Client: The site I care about holds a lone cysteine, in a metalloregulator ArsR/SmtB family transcription factor from Patescibacteria bacterium.

The target: MNRGRILELQCKALGNAKRLNILIHLKDGSMESVSEIAQIISLRIKPTSKHLQKLEAAYLLERRKRGLHVYYHLPLKRPAVLKAVLKTLN

My starting minibinder: GRFGDSIRAEVRLLIEALARVIRPIVEQDYREKLARAGGNEASRRRLRREIRRLFRRLVRIVDSRLRNVLDRIRRVRRRRRRRRRRRRDQ

Computed backbone of the complex, before any changes:
Amino acid sequence: MNRGRILELQCKALGNAKRLNILIHLKDGSMESVSEIAQIISLRIKPTSKHLQKLEAAYLLERRKRGLHVYYHLPLKRPAVLKAVLKTLN
Amino acid sequence: GRFGDSIRAEVRLLIEALARVIRPIVEQDYREKLARAGGNEASRRRLRREIRRLFRRLVRIVDSRLRNVLDRIRRVRRRRRRRRRRRRDQ
Repeated sequence: MNRGRILELQCKALGNAKRLNILIHLKDGSMESVSEIAQIISLRIKPTSKHLQKLEAAYLLERRKRGLHVYYHLPLKRPAVLKAVLKTLN
Repeated sequence: GRFGDSIRAEVRLLIEALARVIRPIVEQDYREKLARAGGNEASRRRLRREIRRLFRRLVRIVDSRLRNVLDRIRRVRRRRRRRRRRRRDQ
């Protein structure tokens, strides 16, 4: 996938208040489940999972499976647009 | 209130920060594609047009989607002010 397509996915994914809140909450290096994130953004599990999938598809989150549990965290190498979000929205 | 004004300023700053990050990435992609395309003037013109379209599309996506975040924040502020007035009047 080329840089322009990745940037387009990232710009689309960043254009939502709930998804921005997810990224800000995770900036300290936390790993959190779908249910924990759902509580943070005040949504049910299914719409929360859809937001997480959009962020993951844009390379703004990574998923890790530990046994039967799935956790999300920010990428170790943060894309430039993600760095800009975290620096601007404290 | 001050909370809503702070969020609106942050979203506007985010749009500007993202545009600043996006521009050099798009320009680097252009330079790399131009180097591979060689010296054909028609190919260079076509590539320049494609890169300008990409940059405009990415900025439009960010601007359009984050304006909706601002509008949503303004509606929440109106609801909170109405709730506070009712409690104070009791």

Consultant: That is Cys11, on a helix facing the binder's two helices. All structures and binding effects here are computed predictions, not laboratory measurements. Mutated residues are the binder's, and the partners they touch are the target's. The best design so far serves as the template.

Client: What about Leu13 to Phe, Val21 to Ala, Leu54 to Val and Val62 to Leu?

Consultant: Leu13 grazes Thr88, Val21 rests on Ala80 and Val81, Leu54 on Gly4, and Val62 on Cys11. Predicted affinity holds about level, so the template stays. Ala21 keeps only Ala80, Val54 loses contact, and the other two keep their partners. These edits may be tolerated or may offset each other.

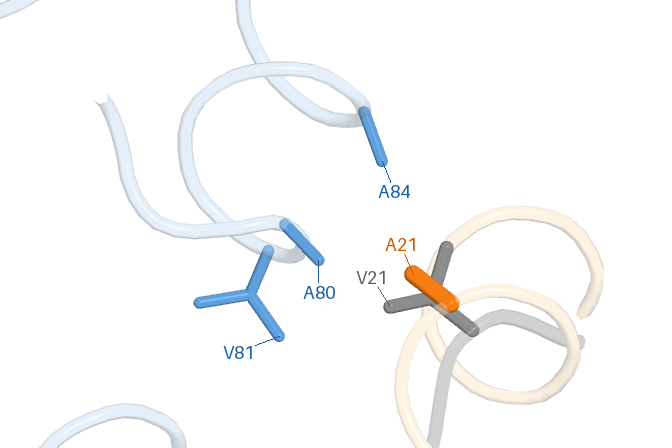
Val21 to Ala near target Ala80, Val81 and Ala84, with the old side chain gray, the new orange and the target blue. Here and below, any dashes link polar atoms that lie close in one sampled model; the text goes by what most predictions agree on, which may be fewer bonds.

Client: Ala19 to Ile, Ile25 to Thr and Ile73 to Val?

Consultant: Only Ile25 has steady partners, Arg3 and Leu7. The variant ranks higher and becomes the template. Thr25 retains just Leu7, and the others still make no lasting contact. A small polar residue may suit the edge beside Arg3, but no mutation can take sole credit.

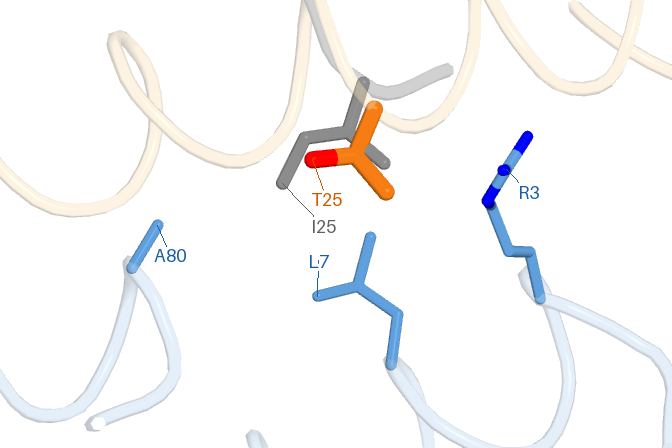
Ile25 to Thr, with target Arg3, Leu7 and Ala80.

Client: Arg65 to Pro?

Consultant: Arg65 hydrogen-bonds to the Lys12 backbone and lies against Lys12 and Gly15, though near the like-charged Arg19. Predicted affinity decreases. Pro65 touches only Gly15. It cannot donate that bond and probably strains the second helix.

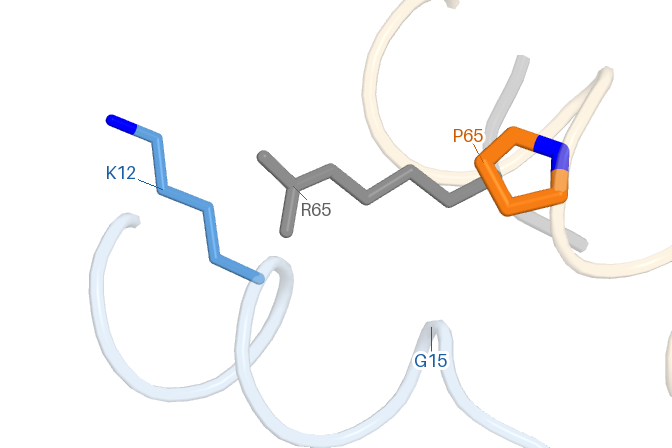
Arg65 to Pro, with target Lys12 and Gly15.

Client: Asp29 to Thr, Ile61 to Asp, Arg65 to Ile and Val69 to Ser?

Consultant: Asp29 meets Arg3, Ile61 covers Cys11 and Lys12, Arg65 bonds to Lys12, and Val69 spans Gly15 to Ala17. This ranks far lower, with no reliable bound arrangement. Putting a charge against Cys11 is one plausible cost.

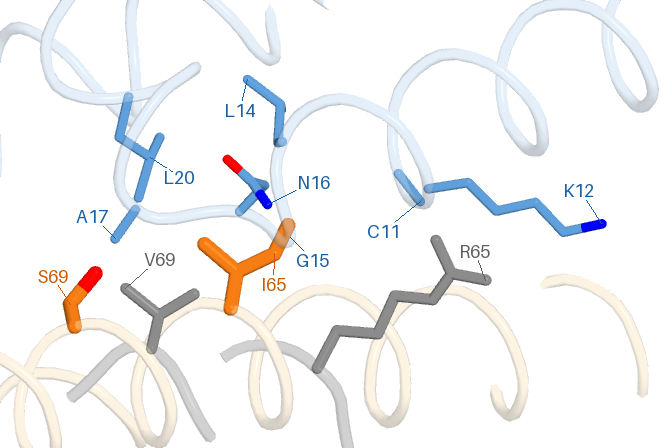
Arg65 to Ile and Val69 to Ser on the template's pose, near target Lys12, Gly15 and Asn16.

Client: Leu14 to Ile, Val21 to Ile, Glu32 to Ala and Leu58 to Tyr?

Consultant: Leu14 contacts Val85, Thr88 and Leu89, and Val21 contacts Ala80 and Val81. Glu32 forms a salt bridge with Arg3, while Leu58 sits on Leu7 and Glu8. Predicted affinity decreases sharply, and the docking becomes uncertain. Alanine cannot keep the salt bridge, and tyrosine may crowd the target helix.

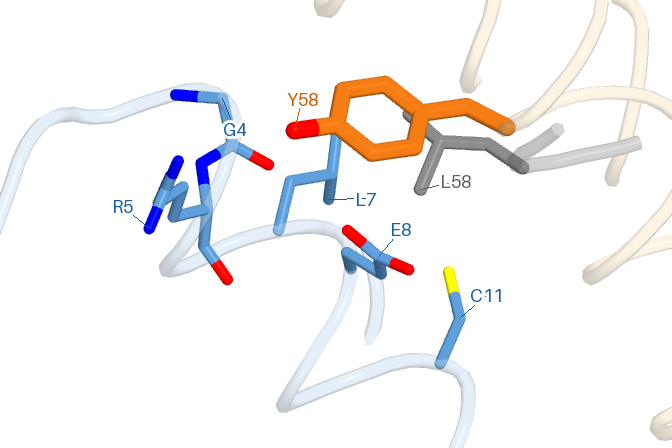
Leu58 to Tyr, with target Leu7, Glu8 and Cys11.

Client: Leu18 to Pro, Arg57 to Tyr and Leu58 to Tyr?

Consultant: Leu18 leans on Val81, Arg57 pairs with Glu8, and Leu58 lies over Leu7 and Glu8. The variant ranks much lower, without a dependable placement. Tyr58 is again suspect, but proline could disrupt the first helix, and Tyr57 gives up a charge pair.

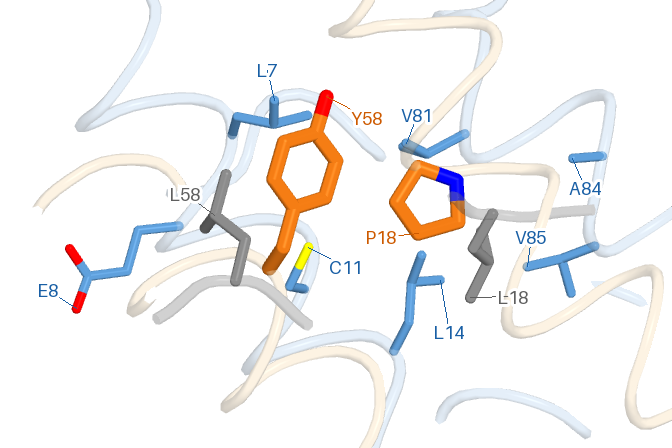
Leu58 to Tyr and Leu18 to Pro on the template's pose, near target Leu7, Glu8 and Val81.

Client: Leu13 to Arg, Ala17 to Leu, Arg45 to Ala and Val69 to Ala?

Consultant: Leu13 brushes Thr88, binder Ala17 brushes Ala84 and Thr88, Arg45 has no steady partner, and Val69 spans Gly15 to Ala17. Predicted affinity increases, and all four carry forward. Leu17 settles on Ala84, Ala69 keeps Gly15 and Asn16, and Arg13 and Ala45 stay clear. Binder Leu66 now reaches target Leu14 and Gly15, and binder Leu70 reaches Leu20, while Arg65 loses its Lys12 bond and binder Leu14 leaves Val85. Perhaps the smaller Ala69 lets the helix nestle closer, though its effect isn't isolated.

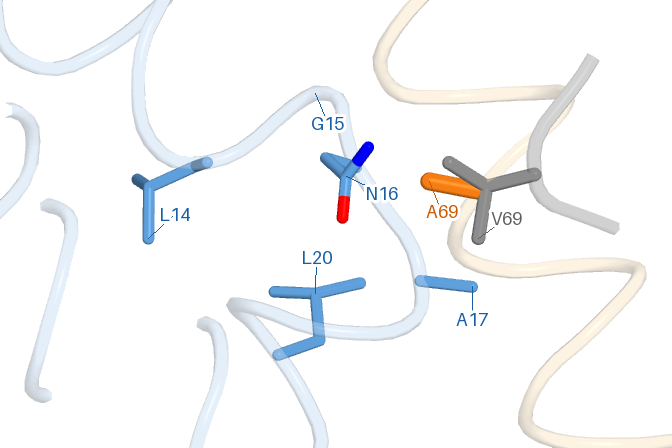
Val69 to Ala, with target Gly15, Asn16 and Ala17.

Client: Gly1 to Met, Asp29 to Tyr, Arg31 to Gly and Arg74 to Leu?

Consultant: Gly1 and Arg31 lack steady partners. Asp29 touches Arg3 and bonds to the Gly4 backbone; Arg74 touches Leu89 and bonds to the Thr88 backbone. The ranking hardly moves, so the template stands. Tyr29 bonds to Asn2 and still meets Arg3, which binder Gln28 leaves. Leu74 keeps only Leu89. Gains and losses may cancel.

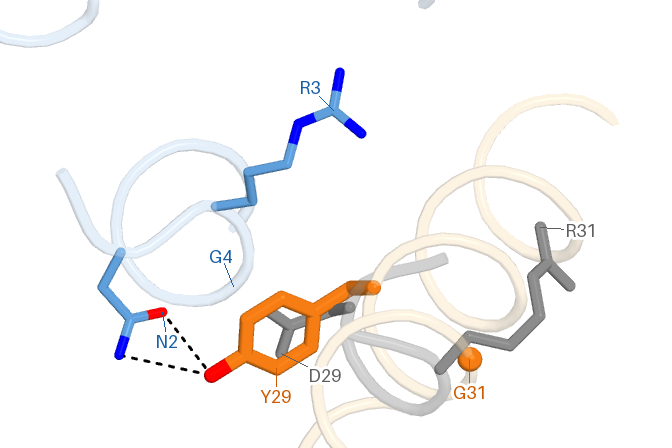
Asp29 to Tyr and Arg31 to Gly, with target Asn2, Arg3 and Gly4.

Client: Leu17 to Met, Ile61 to His and Arg74 to His?

Consultant: Leu17 covers Ala84, Ile61 covers Cys11 and Lys12, and Arg74 holds Thr88 and Leu89. A steep decrease in predicted affinity follows, with no convincing complex. Like aspartate earlier, histidine may be too polar at 61, but neither comes alone.

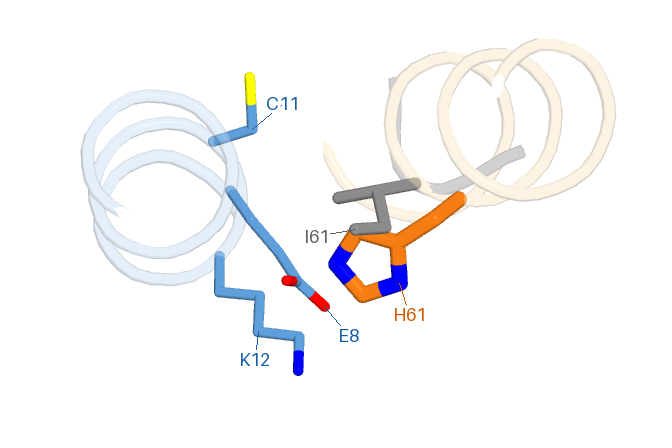
Ile61 to His, with target Glu8, Cys11 and Lys12.

Client: Leu14 to Tyr, Val21 to Tyr, Leu58 to Trp and Leu66 to His?

Consultant: These touch, in order, Thr88; Ala80 and Val81; Leu7, Glu8 and Cys11; and target Leu14 and Gly15. The variant ranks far lower and has no trustworthy fit. So many rings probably overfill an interface built from compact aliphatic side chains.

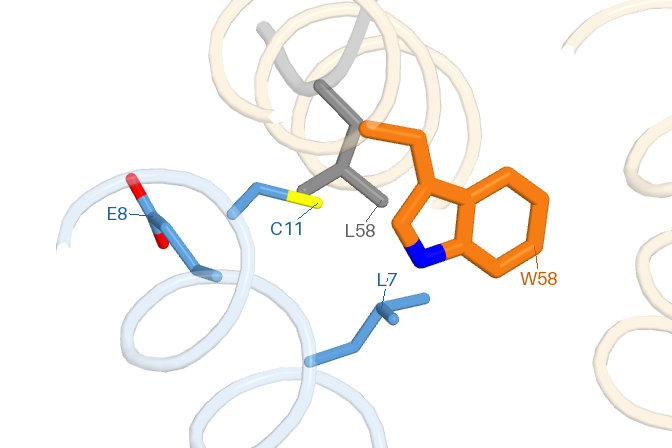
Leu58 to Trp on the template's pose, with target Leu7, Glu8 and Cys11.

Client: Arg72 to Ile?

Consultant: Arg72 lies against target Ala17. Predicted affinity is essentially unchanged, and the template remains. Ile72 keeps that contact, and binder Arg77 picks up Ile24. Apparently a carbon surface suffices here, charged or not.

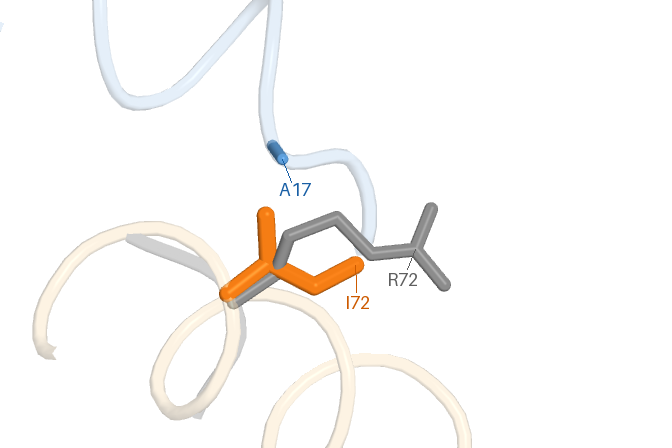
Arg72 to Ile, with target Ala17.

Client: Lys33 to Phe, Arg65 to Val and Ala69 to Arg?

Consultant: Lys33 skims Asn2, Arg65 now only skims Lys12 and Gly15, and Ala69 sits on Gly15 and Asn16. This one ranks much lower, its position on the target unresolved. Arginine may be too long for the close approach at 69.

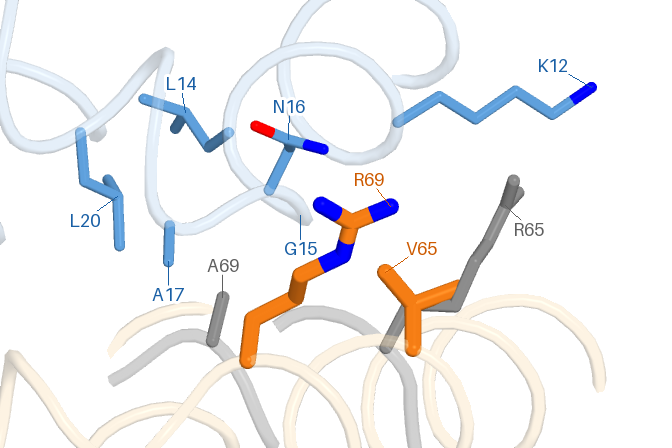
Ala69 to Arg and Arg65 to Val on the template's pose, near target Lys12, Gly15 and Asn16.

Client: Leu70 to Met?

Consultant: Leu70 bridges Leu20 and Leu89. Predicted affinity decreases. Met70 trades Leu20 for Thr88. Elsewhere, binder Ile22 and Leu58 lose Cys11 and Leu66 loses Gly15, despite gains for Arg65 and Arg77. Leucine's branched shape probably seats the helix better.

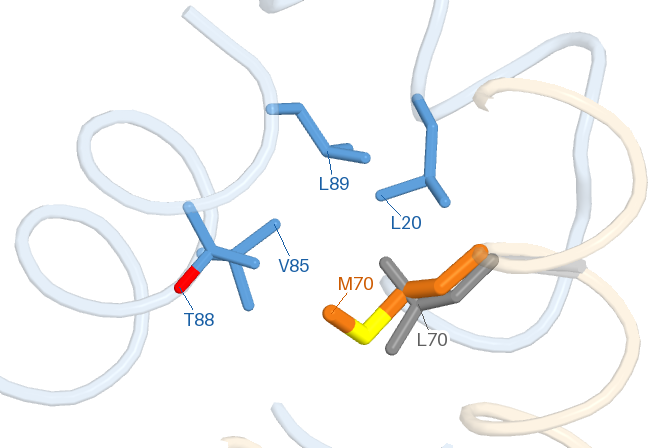
Leu70 to Met, with target Leu20, Thr88 and Leu89.

Client: Leu66 to His by itself?

Consultant: Leu66 rests on target Leu14 and Gly15. The variant ranks far lower, and no credible binding mode emerges. A polar ring seems ill suited to this greasy spot, and could alone account for the earlier drop that includes His66.

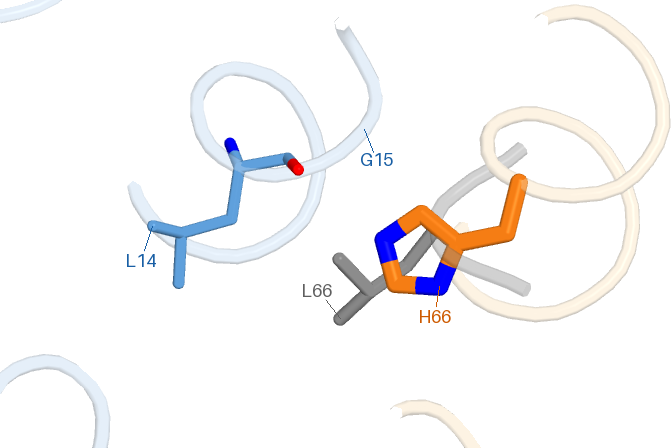
Leu66 to His, with target Leu14 and Gly15.

Client: Leu66 to Ile?

Consultant: Starting from those same Leu14 and Gly15 contacts, predicted affinity increases, giving a new template. Ile66 keeps target Leu14 and exchanges Gly15 for Cys11. It is equally nonpolar but branches nearer the backbone, which likely fits better beside the cysteine.

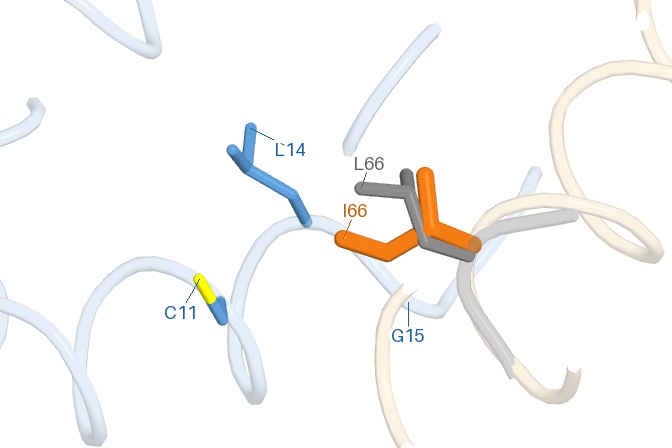
Leu66 to Ile, with target Cys11, Leu14 and Gly15.

Client: Leu18 to Phe, Lys33 to Arg, Leu70 to Lys and Arg77 to Gly?

Consultant: Leu18 contacts Val81 and Val85, Lys33 grazes Asn2, Leu70 joins Leu20 and Leu89, and Arg77 bonds to the Asn90 backbone. Predicted affinity decreases greatly, leaving the docking unclear. Lysine between two leucines looks costly, as might the bulk of Phe18 or a helix-loosening glycine.

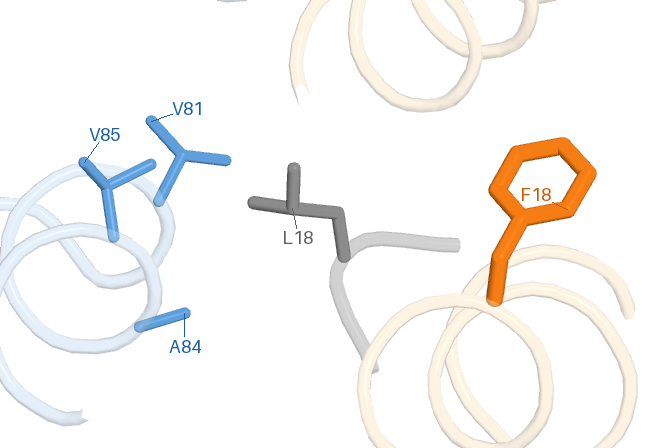
Leu18 to Phe on the template's pose, with target Val81, Ala84 and Val85.

Client: Leu14 to Tyr, Leu58 to Arg, Arg65 to Gln and Ala69 to Leu?

Consultant: Leu14 meets Thr88, Leu58 covers Leu7, Glu8 and Cys11, Arg65 brushes Lys12 and Gly15, and Ala69 spans Gly15 to Ala17. It ranks far lower, with no assured placement. Enlarging 58 and 69 again suggests crowding, though blame can't be apportioned.

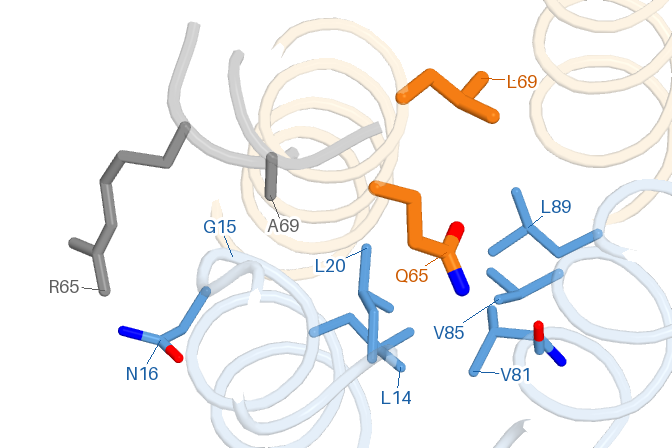
Ala69 to Leu and Arg65 to Gln on the template's pose, near target Leu14, Gly15 and Asn16.

Client: Glu32 to Leu, Leu54 to Thr and Arg74 to Glu?

Consultant: Glu32 pairs with Arg3, Leu54 touches Gly4 and Glu8, and Arg74 holds Thr88 and Leu89. There is a large decrease in predicted affinity. Leu32 and Thr54 lose contact and Glu74 merely grazes Leu89, although binder Gln28 gains a bond to Arg3. Earlier changes at 54 and 74 are tolerated, so the lost salt bridge or an acid near the target's C-terminus may matter most.

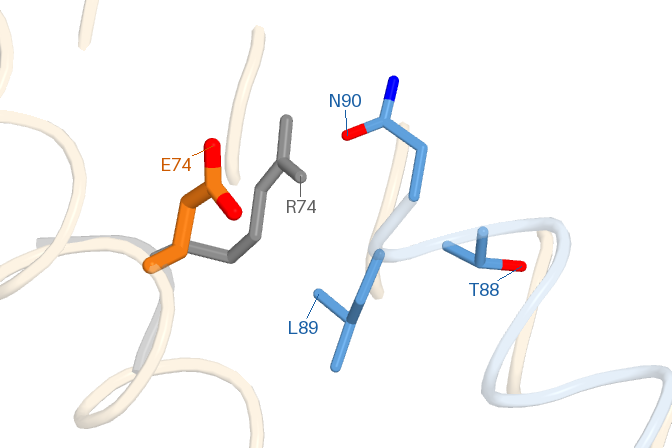
Arg74 to Glu, with target Thr88, Leu89 and Asn90.

Client: Which design comes out best?

Consultant: The Ile66 template, which also carries Arg13, Leu17, Ile19, Thr25, Ala45, Ala69 and Val73. It ranks far higher than the start, with a confidently predicted interface.

Its sequence: GRFGDSIRAEVRRLIELLIRVIRPTVEQDYREKLARAGGNEASRARLRREIRRLFRRLVRIVDSRIRNALDRVRRVRRRRRRRRRRRRDQ

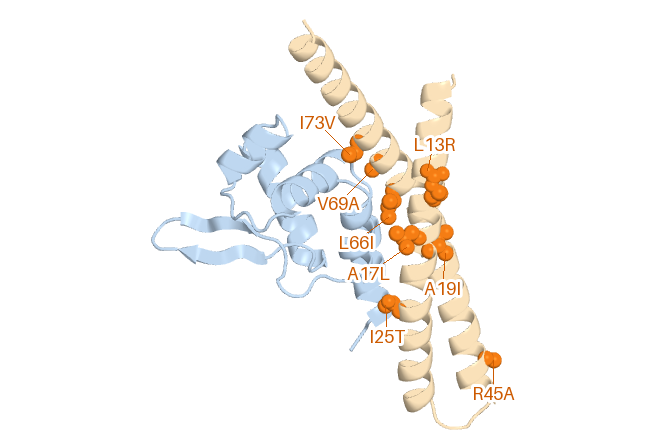
The final complex, target pale blue and binder pale orange, with side chains that differ from the start as orange spheres.

Client: So what does this target want?

Consultant: The predictions favor aliphatic side chains around Cys11, from binder Ile22, Leu58, Ile61 and Ile66, with Leu70 bridging target Leu20 and Leu89. Single mutations support Ile66 and Leu70 most directly. Binder Leu14, Leu17, Leu18 and Val21 cover the target helix from Ala80 to Thr88, and a small residue at 69 appears to suit Gly15 and Asn16.

At the rim, the favored design pairs binder Glu32 with Arg3 and Arg57 with Glu8, while its Arg74 and Arg77 bond to the target's C-terminal backbone. The predictions disfavor histidine at 66, methionine at 70 and proline at 65. Less certainly, since these come in combinations, they argue against bulk at 58 and 69, polar residues at 61 and 70, and losing Glu32.